The starting design is a 94-residue minibinder that lays two helices and a C-terminal strand against a TF-B3 domain-containing protein from Striga hermonthica. The structures and outcomes described here are computed rather than measured, with each design judged at its predicted interface.

Target sequence: MLCPSKVTLPSFLAIISSSEDDWREWLPLPAEIYKEYDGLLPRACRLTTIDGEEYEATMGLKNGQLSLIEGWENFMDSESIEYGFHLEFYRHSLFDFEIEIMDENGCEREPIGSFTLDMKRTHVERARLFIPMQFWRDHIEGDYADTSVAYLLIGKRKYELEVVEGHGNKLLQRGEARSFMDDNEIVENCSYKFCLVPGELIRFKVYLSSFM

Starting design: MKINKELFEKFLKSKSEEDAKEFSEYLYKQFIYLVTSKELSEKEKEEKRKELIKIAKEFIKELKKAKYYKQVRILRRILRRLTNYDELIVVIVN

Predicted complex (target, then binder):
Amino acid sequence: MLCPSKVTLPSFLAIISSSEDDWREWLPLPAEIYKEYDGLLPRACRLTTIDGEEYEATMGLKNGQLSLIEGWENFMDSESIEYGFHLEFYRHSLFDFEIEIMDENGCEREPIGSFTLDMKRTHVERARLFIPMQFWRDHIEGDYADTSVAYLLIGKRKYELEVVEGHGNKLLQRGEARSFMDDNEIVENCSYKFCLVPGELIRFKVYLSSFM
Amino acid sequence: MKINKELFEKFLKSKSEEDAKEFSEYLYKQFIYLVTSKELSEKEKEEKRKELIKIAKEFIKELKKAKYYKQVRILRRILRRLTNYDELIVVIVN
Repeated sequence: MLCPSKVTLPSFLAIISSSEDDWREWLPLPAEIYKEYDGLLPRACRLTTIDGEEYEATMGLKNGQLSLIEGWENFMDSESIEYGFHLEFYRHSLFDFEIEIMDENGCEREPIGSFTLDMKRTHVERARLFIPMQFWRDHIEGDYADTSVAYLLIGKRKYELEVVEGHGNKLLQRGEARSFMDDNEIVENCSYKFCLVPGELIRFKVYLSSFM
Repeated sequence: MKINKELFEKFLKSKSEEDAKEFSEYLYKQFIYLVTSKELSEKEKEEKRKELIKIAKEFIKELKKAKYYKQVRILRRILRRLTNYDELIVVIVN
């Protein structure tokens, strides 16, 4: 019987309640998980956001406490984590963490902006997603170094699509566009919301607008 | 320990997103209190956990009717953590 022999490690919630600079340079980890790491430190860890961004940080001891040290500040800075945020760590292995980032009220970071697409048959058949030009001008134009690709995040899946210009519009197609449509059962006559999230890359979280 | 439902009742009357946000934030703070309190006994924590699960499920139903999906996501995260409470670990960074 293999029930108790789990591959899933307990998650933990880090509540950043101090405004002092030290927490940006390193993060203390819960004492409760120390025994799992005894004898294995120091070691590089992979940190992955829910959005799929990957970072590396070193786990080790600082002042006798289990901590993330080298690389932690880069993660904090790159993800714009601020005083008061809450971080949920899901441990996929001892040194592989998925991190959910929330403000002090448990809210996800606000998207830069959003738009809704009402899917037509030809859009699904041709795997094409139109970006409203006003949205492009308001939120994307001039704000990104590389505007030739964009990413769609839906559930735990990430898809890379090409940004092309057609008939005076910007649209997402090719690359993984067909996979995005098929894997997620995107259908005509449904509406989908695209939320532009913060970062150096053009990334949209995608939701079905007719919610359950 | 009991959860104050006055904010829930306010939302039910107004159906406004502002009132939904207010009760959502209240429930989140109740969840944080549950996981961080050193004053609550294990029995009191279990009673509060069960009450929070019940209220969150009721609130989610009403949030879906009103189409306030941001709050639905927040409450679903709370429910996931409350359901897996035995595995929940918290560190407070001071």

The binder's strand, from Ile89 to Val93, pairs through backbone hydrogen bonds with the target's strand at Leu13 and Ile15. On the binder's second helix, Tyr28 and Ile32 rest against the target's His86. On its fourth, Lys70, Arg73, Arg77 and Arg81 form salt bridges with the target's Glu110, Glu108, Glu100 and Glu88. Each trial substitutes binder residues in the reference, the best design so far.

## Trial 1: position 88

With phenylalanine in place of Leu88, we would expect stronger binding than the starting design's. In the loop before the binder's strand, leucine makes no lasting contact, whereas phenylalanine packs against the target's Leu13. The larger ring probably covers hydrophobic surface that leucine misses. This variant becomes the reference.

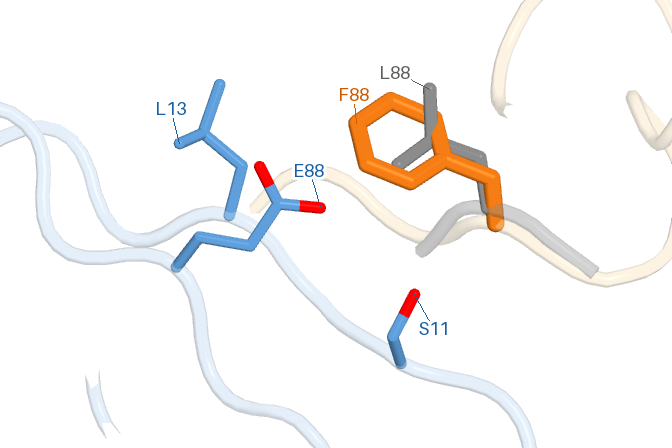
Phenylalanine (orange) in place of Leu88 (gray), with the target's Ser11, Leu13 and Glu88 in blue. Only one of the repeated predictions is pictured each time, with dashes for its possible hydrogen bonds; the discussion ignores those that don't recur across predictions.

## Trial 2: positions 25, 77 and 89

Aspartate in place of Glu25, threonine in place of Arg77 and alanine in place of Ile89 appear to impair predicted binding severely. The variant cannot be placed reliably on the target. In the reference, Glu25 touches the target's Asn105, Arg77 pairs with its Glu100, and Ile89 packs against its Phe12, Pro30 and Glu32. Shorter side chains could forfeit both charge pairing and packing, but their effects cannot be separated. The reference stands.

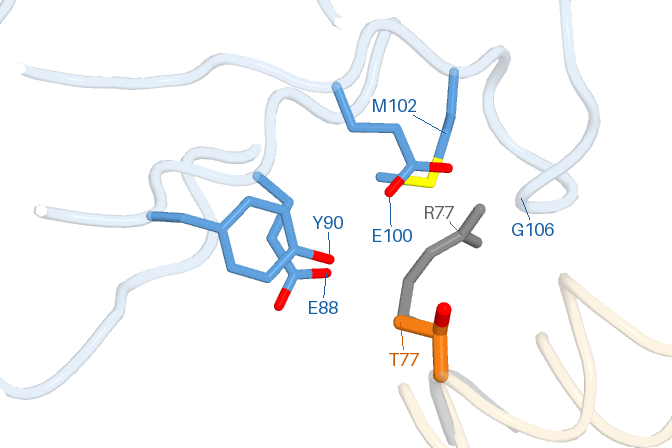
Threonine in place of Arg77, with the variant laid onto the earlier design's pose, near the target's Glu88, Glu100 and Met102.

## Trial 3: positions 77, 91 and 94

With glutamine in place of both Arg77 and Val91, and histidine in place of Asn94, predicted binding drops sharply. No dependable complex emerges. Glutamine lacks the charge that Arg77 offers the target's Glu100, and is more polar than Val91, which lies against the target's Pro30. Either could matter, as could the change at Asn94, whose backbone bonds to the target's Ser18. None is kept.

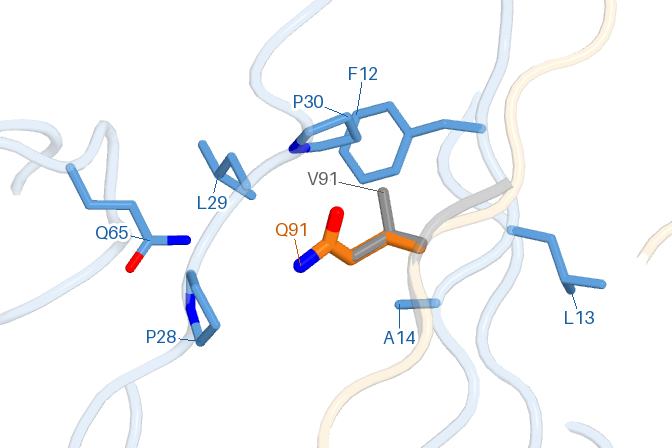
Glutamine in place of Val91, near the target's Ala14, Pro28, Leu29 and Pro30.

## Trial 4: positions 28, 91 and 92

With tryptophan in place of Tyr28, leucine in place of Val91 and glutamine in place of Ile92, we would expect much weaker binding. The variant's placement is again uncertain. Tryptophan lacks the hydroxyl of Tyr28, which hydrogen-bonds to the target's His86. Val91 and Ile92, the latter only grazing the target, are beta-branched residues well suited to a strand, and their replacements may hold it less firmly. The reference is retained.

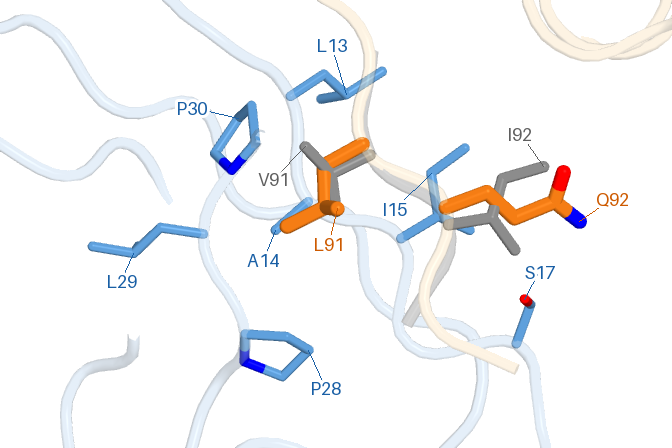
Leucine in place of Val91 and glutamine in place of Ile92, beside the target's Ala14, Ile15, Ser17 and Pro30.

## Trial 5: position 89

Leucine in place of Ile89 appears to have no real effect on predicted binding. Both isomers pack against the target's Phe12, Pro30 and Glu32 and bond to its Leu13 backbone, although a backbone bond to its Ser11 lapses. The site seems to accept either shape, and isoleucine stays.

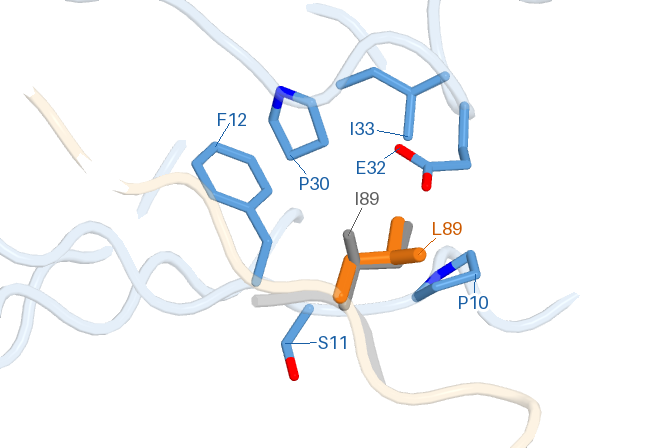
Leucine in place of Ile89, beside the target's Ser11, Phe12, Pro30 and Glu32.

## Trial 6: positions 48 and 89

With phenylalanine in place of Lys48 and leucine in place of Ile89, predicted binding holds steady. Position 48, on the third helix, engages the target with neither side chain, and leucine reproduces isoleucine's contacts. Neither substitution is adopted.

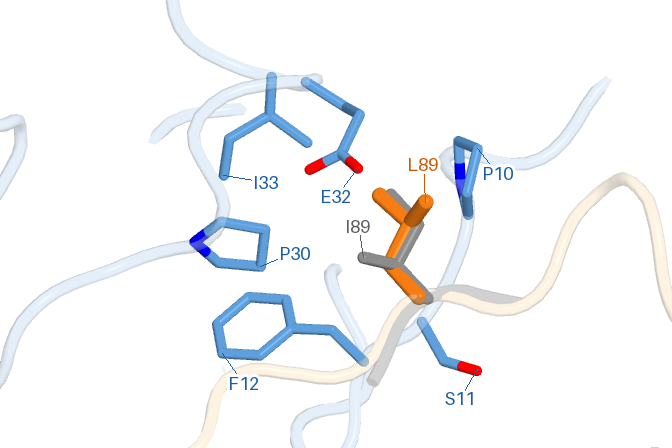
Leucine in place of Ile89, with the target's Phe12, Pro30 and Glu32.

## Trial 7: positions 24, 81 and 87

With alanine in place of Ser24, tryptophan in place of Arg81 and asparagine in place of Glu87, we would expect much stronger binding. Arg81 forms a salt bridge with the target's Glu88 and a hydrogen bond with its Ser11. Tryptophan gives these up, but hydrogen-bonds to that glutamate and packs against the target's Leu13, which the binder's Val90 now also touches.

An indole suits a spot where hydrophobic surface adjoins an acid. Position 24 makes no steady contact and position 87 only brushes the target, so tryptophan is a plausible contributor, though it is not tested alone. All three substitutions enter the reference.

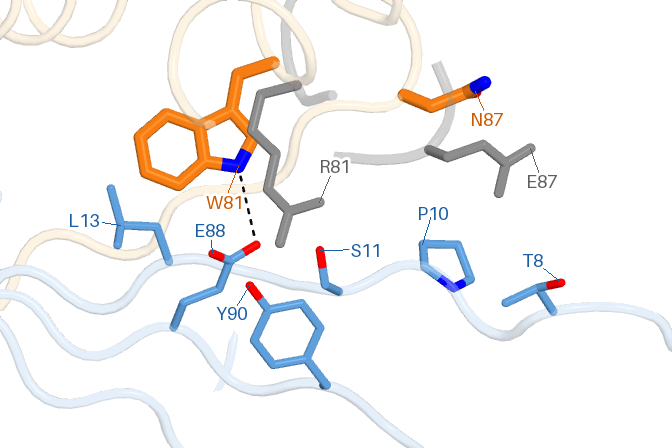
Tryptophan in place of Arg81 and asparagine in place of Glu87, near the target's Pro10, Ser11, Leu13 and Glu88.

## Trial 8: positions 70, 74 and 93

Glutamate in place of Lys70, histidine in place of Ile74 and isoleucine in place of Val93 appear to weaken predicted binding greatly. At position 70, a salt bridge with the target's Glu110 gives way to neighboring negative charges. His74 keeps isoleucine's packing and adds a hydrogen bond to the target's Gly106 backbone. Ile93 reaches the target's Leu27 but loses valine's packing on its Ile15 and Trp23. Repulsion and a poorer strand fit may both contribute, and the variant is set aside.

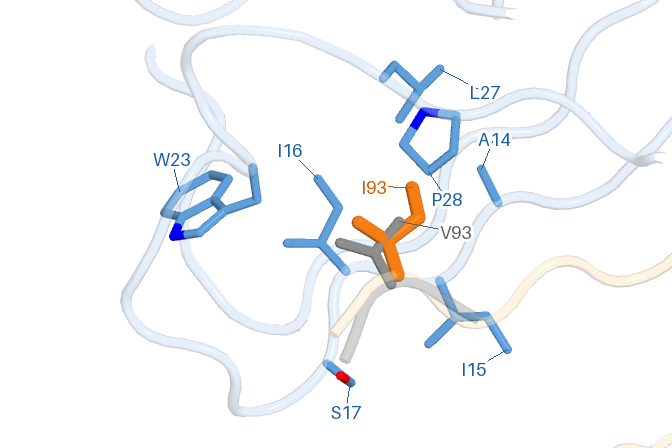
Isoleucine in place of Val93, among the target's Ile15, Trp23, Leu27 and Pro28.

## Trial 9: position 35

With leucine in place of Val35, predicted binding falls steeply. Valine, on the second helix, has no steady target contact, while leucine just reaches the target's Leu13. The binder's Val90 and Val91 lose their packing on the target's Leu13 and Ala14, respectively, hinting that the extra bulk disturbs the strand. Valine stays.

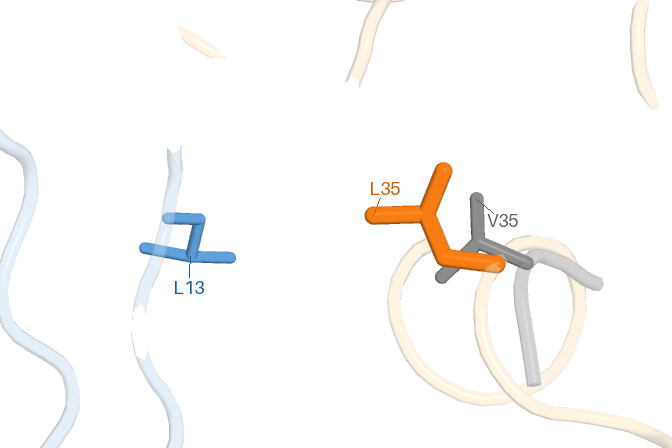
Leucine in place of Val35, near the target's Leu13.

## Trial 10: positions 25 and 60

With alanine in place of Glu25 and leucine in place of Ile60, we would expect stronger binding. Alanine touches the target's Asn105 just as glutamate does, and position 60, on the third helix, remains out of contact, so the contacts leave the gain unexplained. Removing an acid near a glutamate-rich loop may help, as may the preference of both new residues for helices. Both are carried forward.

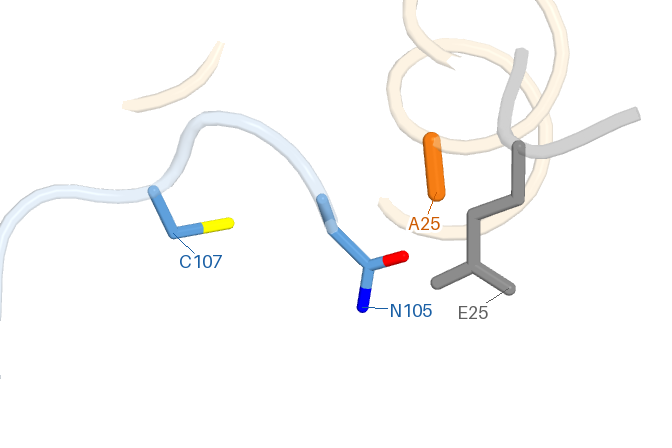
Alanine in place of Glu25, near the target's Asn105 and Cys107.

## Trial 11: positions 1, 51 and 89

Proline in place of Met1, glutamine in place of Glu51 and leucine in place of Ile89 appear to leave predicted binding about the same. Positions 1 and 51 do not engage the target. Leucine loses the target's Pro30 but keeps its Phe12 and Glu32. The reference is unchanged.

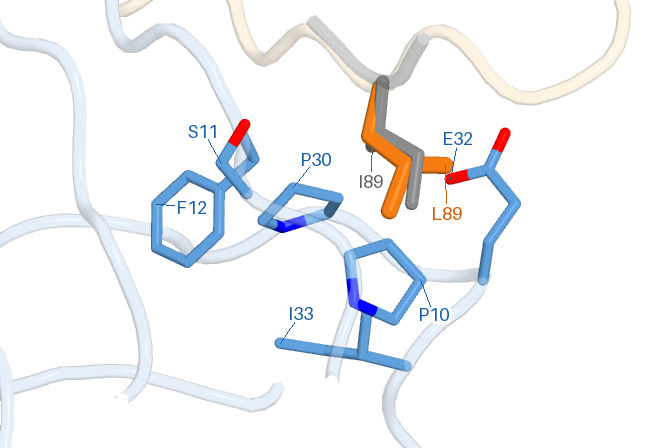
Leucine in place of Ile89, near the target's Phe12, Pro30 and Glu32.

## Trial 12: positions 81, 89 and 94

With tyrosine in place of Trp81, lysine in place of Ile89 and serine in place of Asn94, predicted binding goes down. Tyrosine preserves tryptophan's contacts and adds a hydrogen bond to the target's Leu13 backbone. Lysine, however, loses packing on the target's Phe12, and serine loses the hydrogen bonds to its Ser17 and Ser19. The binder's Arg77 also parts from the target's Glu108. These losses may outweigh the new bond, and the reference stands.

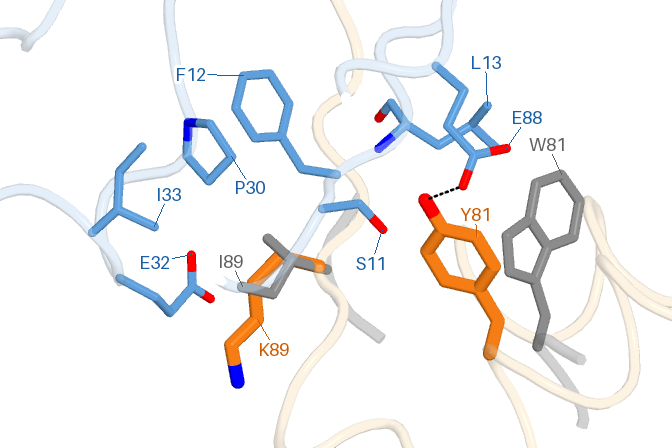
Lysine in place of Ile89 and tyrosine in place of Trp81, with the target's Phe12, Leu13, Glu32 and Glu88.

## Trial 13: position 35

With leucine in place of Val35 in the current reference, we would expect much weaker binding. Leucine again skims the target's Leu13, but this time the strand keeps its contacts, so their earlier loss cannot be the whole explanation. Crowding within the binder is possible, though the contacts do not show it. Valine is retained.

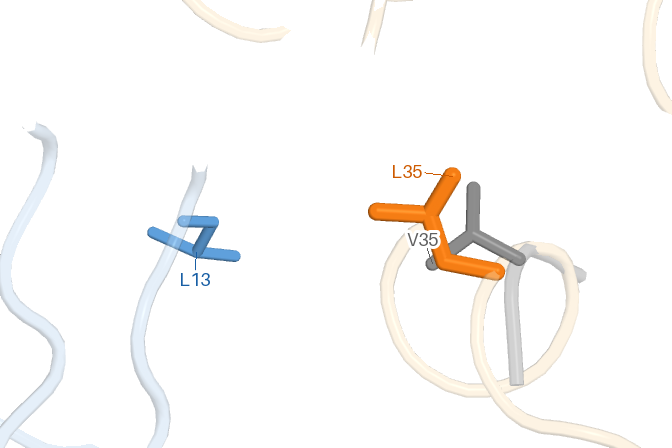
Leucine in place of Val35, beside the target's Leu13.

## Trial 14: positions 78 and 89

Valine in place of Ile78 and leucine in place of Ile89 appear to make little difference to predicted binding. Position 78, on the fourth helix, has no lasting target contact either way, and leucine matches isoleucine's packing. Neither is kept.

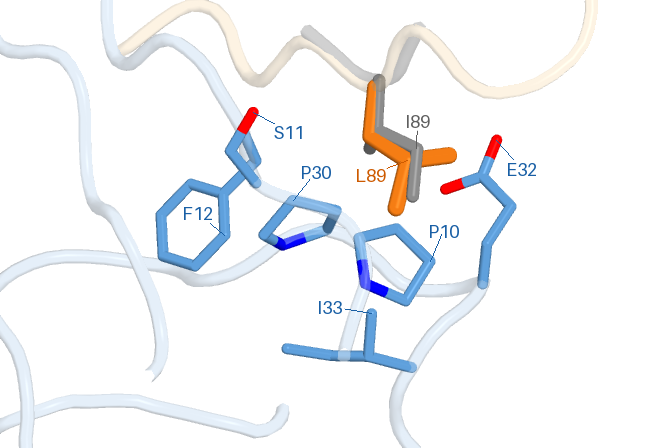
Leucine in place of Ile89, against the target's Phe12, Pro30 and Glu32.

## Trial 15: position 89

With leucine alone in place of Ile89, predicted binding stays put. The position keeps its contacts, while the binder's Val91 gains the target's Leu29 and Val93 loses its Leu27. These shifts seem to be of little consequence, and the reference stands.

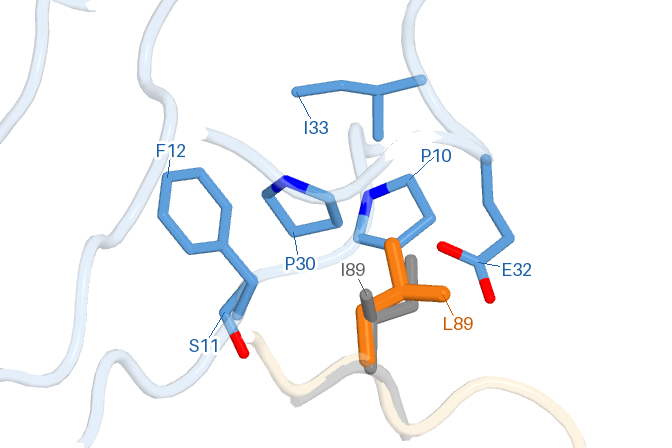
Leucine in place of Ile89, alongside the target's Phe12, Pro30 and Glu32.

## The final design and its interface

The best design is the reference from trial 10, which carries Ala24, Ala25, Leu60, Trp81, Asn87 and Phe88. Its interface is modelled with confidence, and it is predicted to bind much more strongly than the starting design.

Final design: MKINKELFEKFLKSKSEEDAKEFAAYLYKQFIYLVTSKELSEKEKEEKRKELIKIAKEFLKELKKAKYYKQVRILRRILRWLTNYDNFIVVIVN

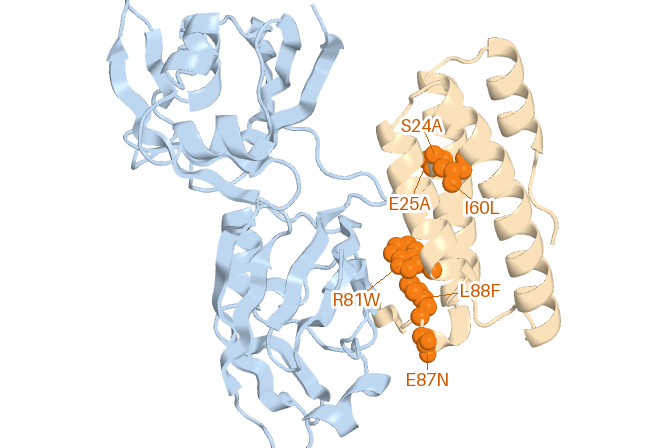
The whole final complex, with the target in pale blue, the binder in pale orange and the side chains that differ from the start as orange spheres.

The predictions favor a hydrophobic binder strand paired with the target's Leu13 to Ser17, with isoleucine or leucine at 89, valines at 91 and 93, and Asn94 hydrogen-bonding at its end. They also favor aromatic cover for the target's Leu13, from Phe88 and probably Trp81, which bonds to the target's Glu88 as well. On the helices, the favored design keeps Tyr28 against the target's His86 and sets Lys70, Arg73, Arg77 and Arg80 opposite the target's glutamates.

The clearest thing to avoid is leucine at binder position 35, which lowers predicted binding even on its own. The predictions also disfavor an acid at 70, loss of the charge at 77, and small or polar replacements for the strand's hydrophobic residues, although that evidence comes only from combined substitutions.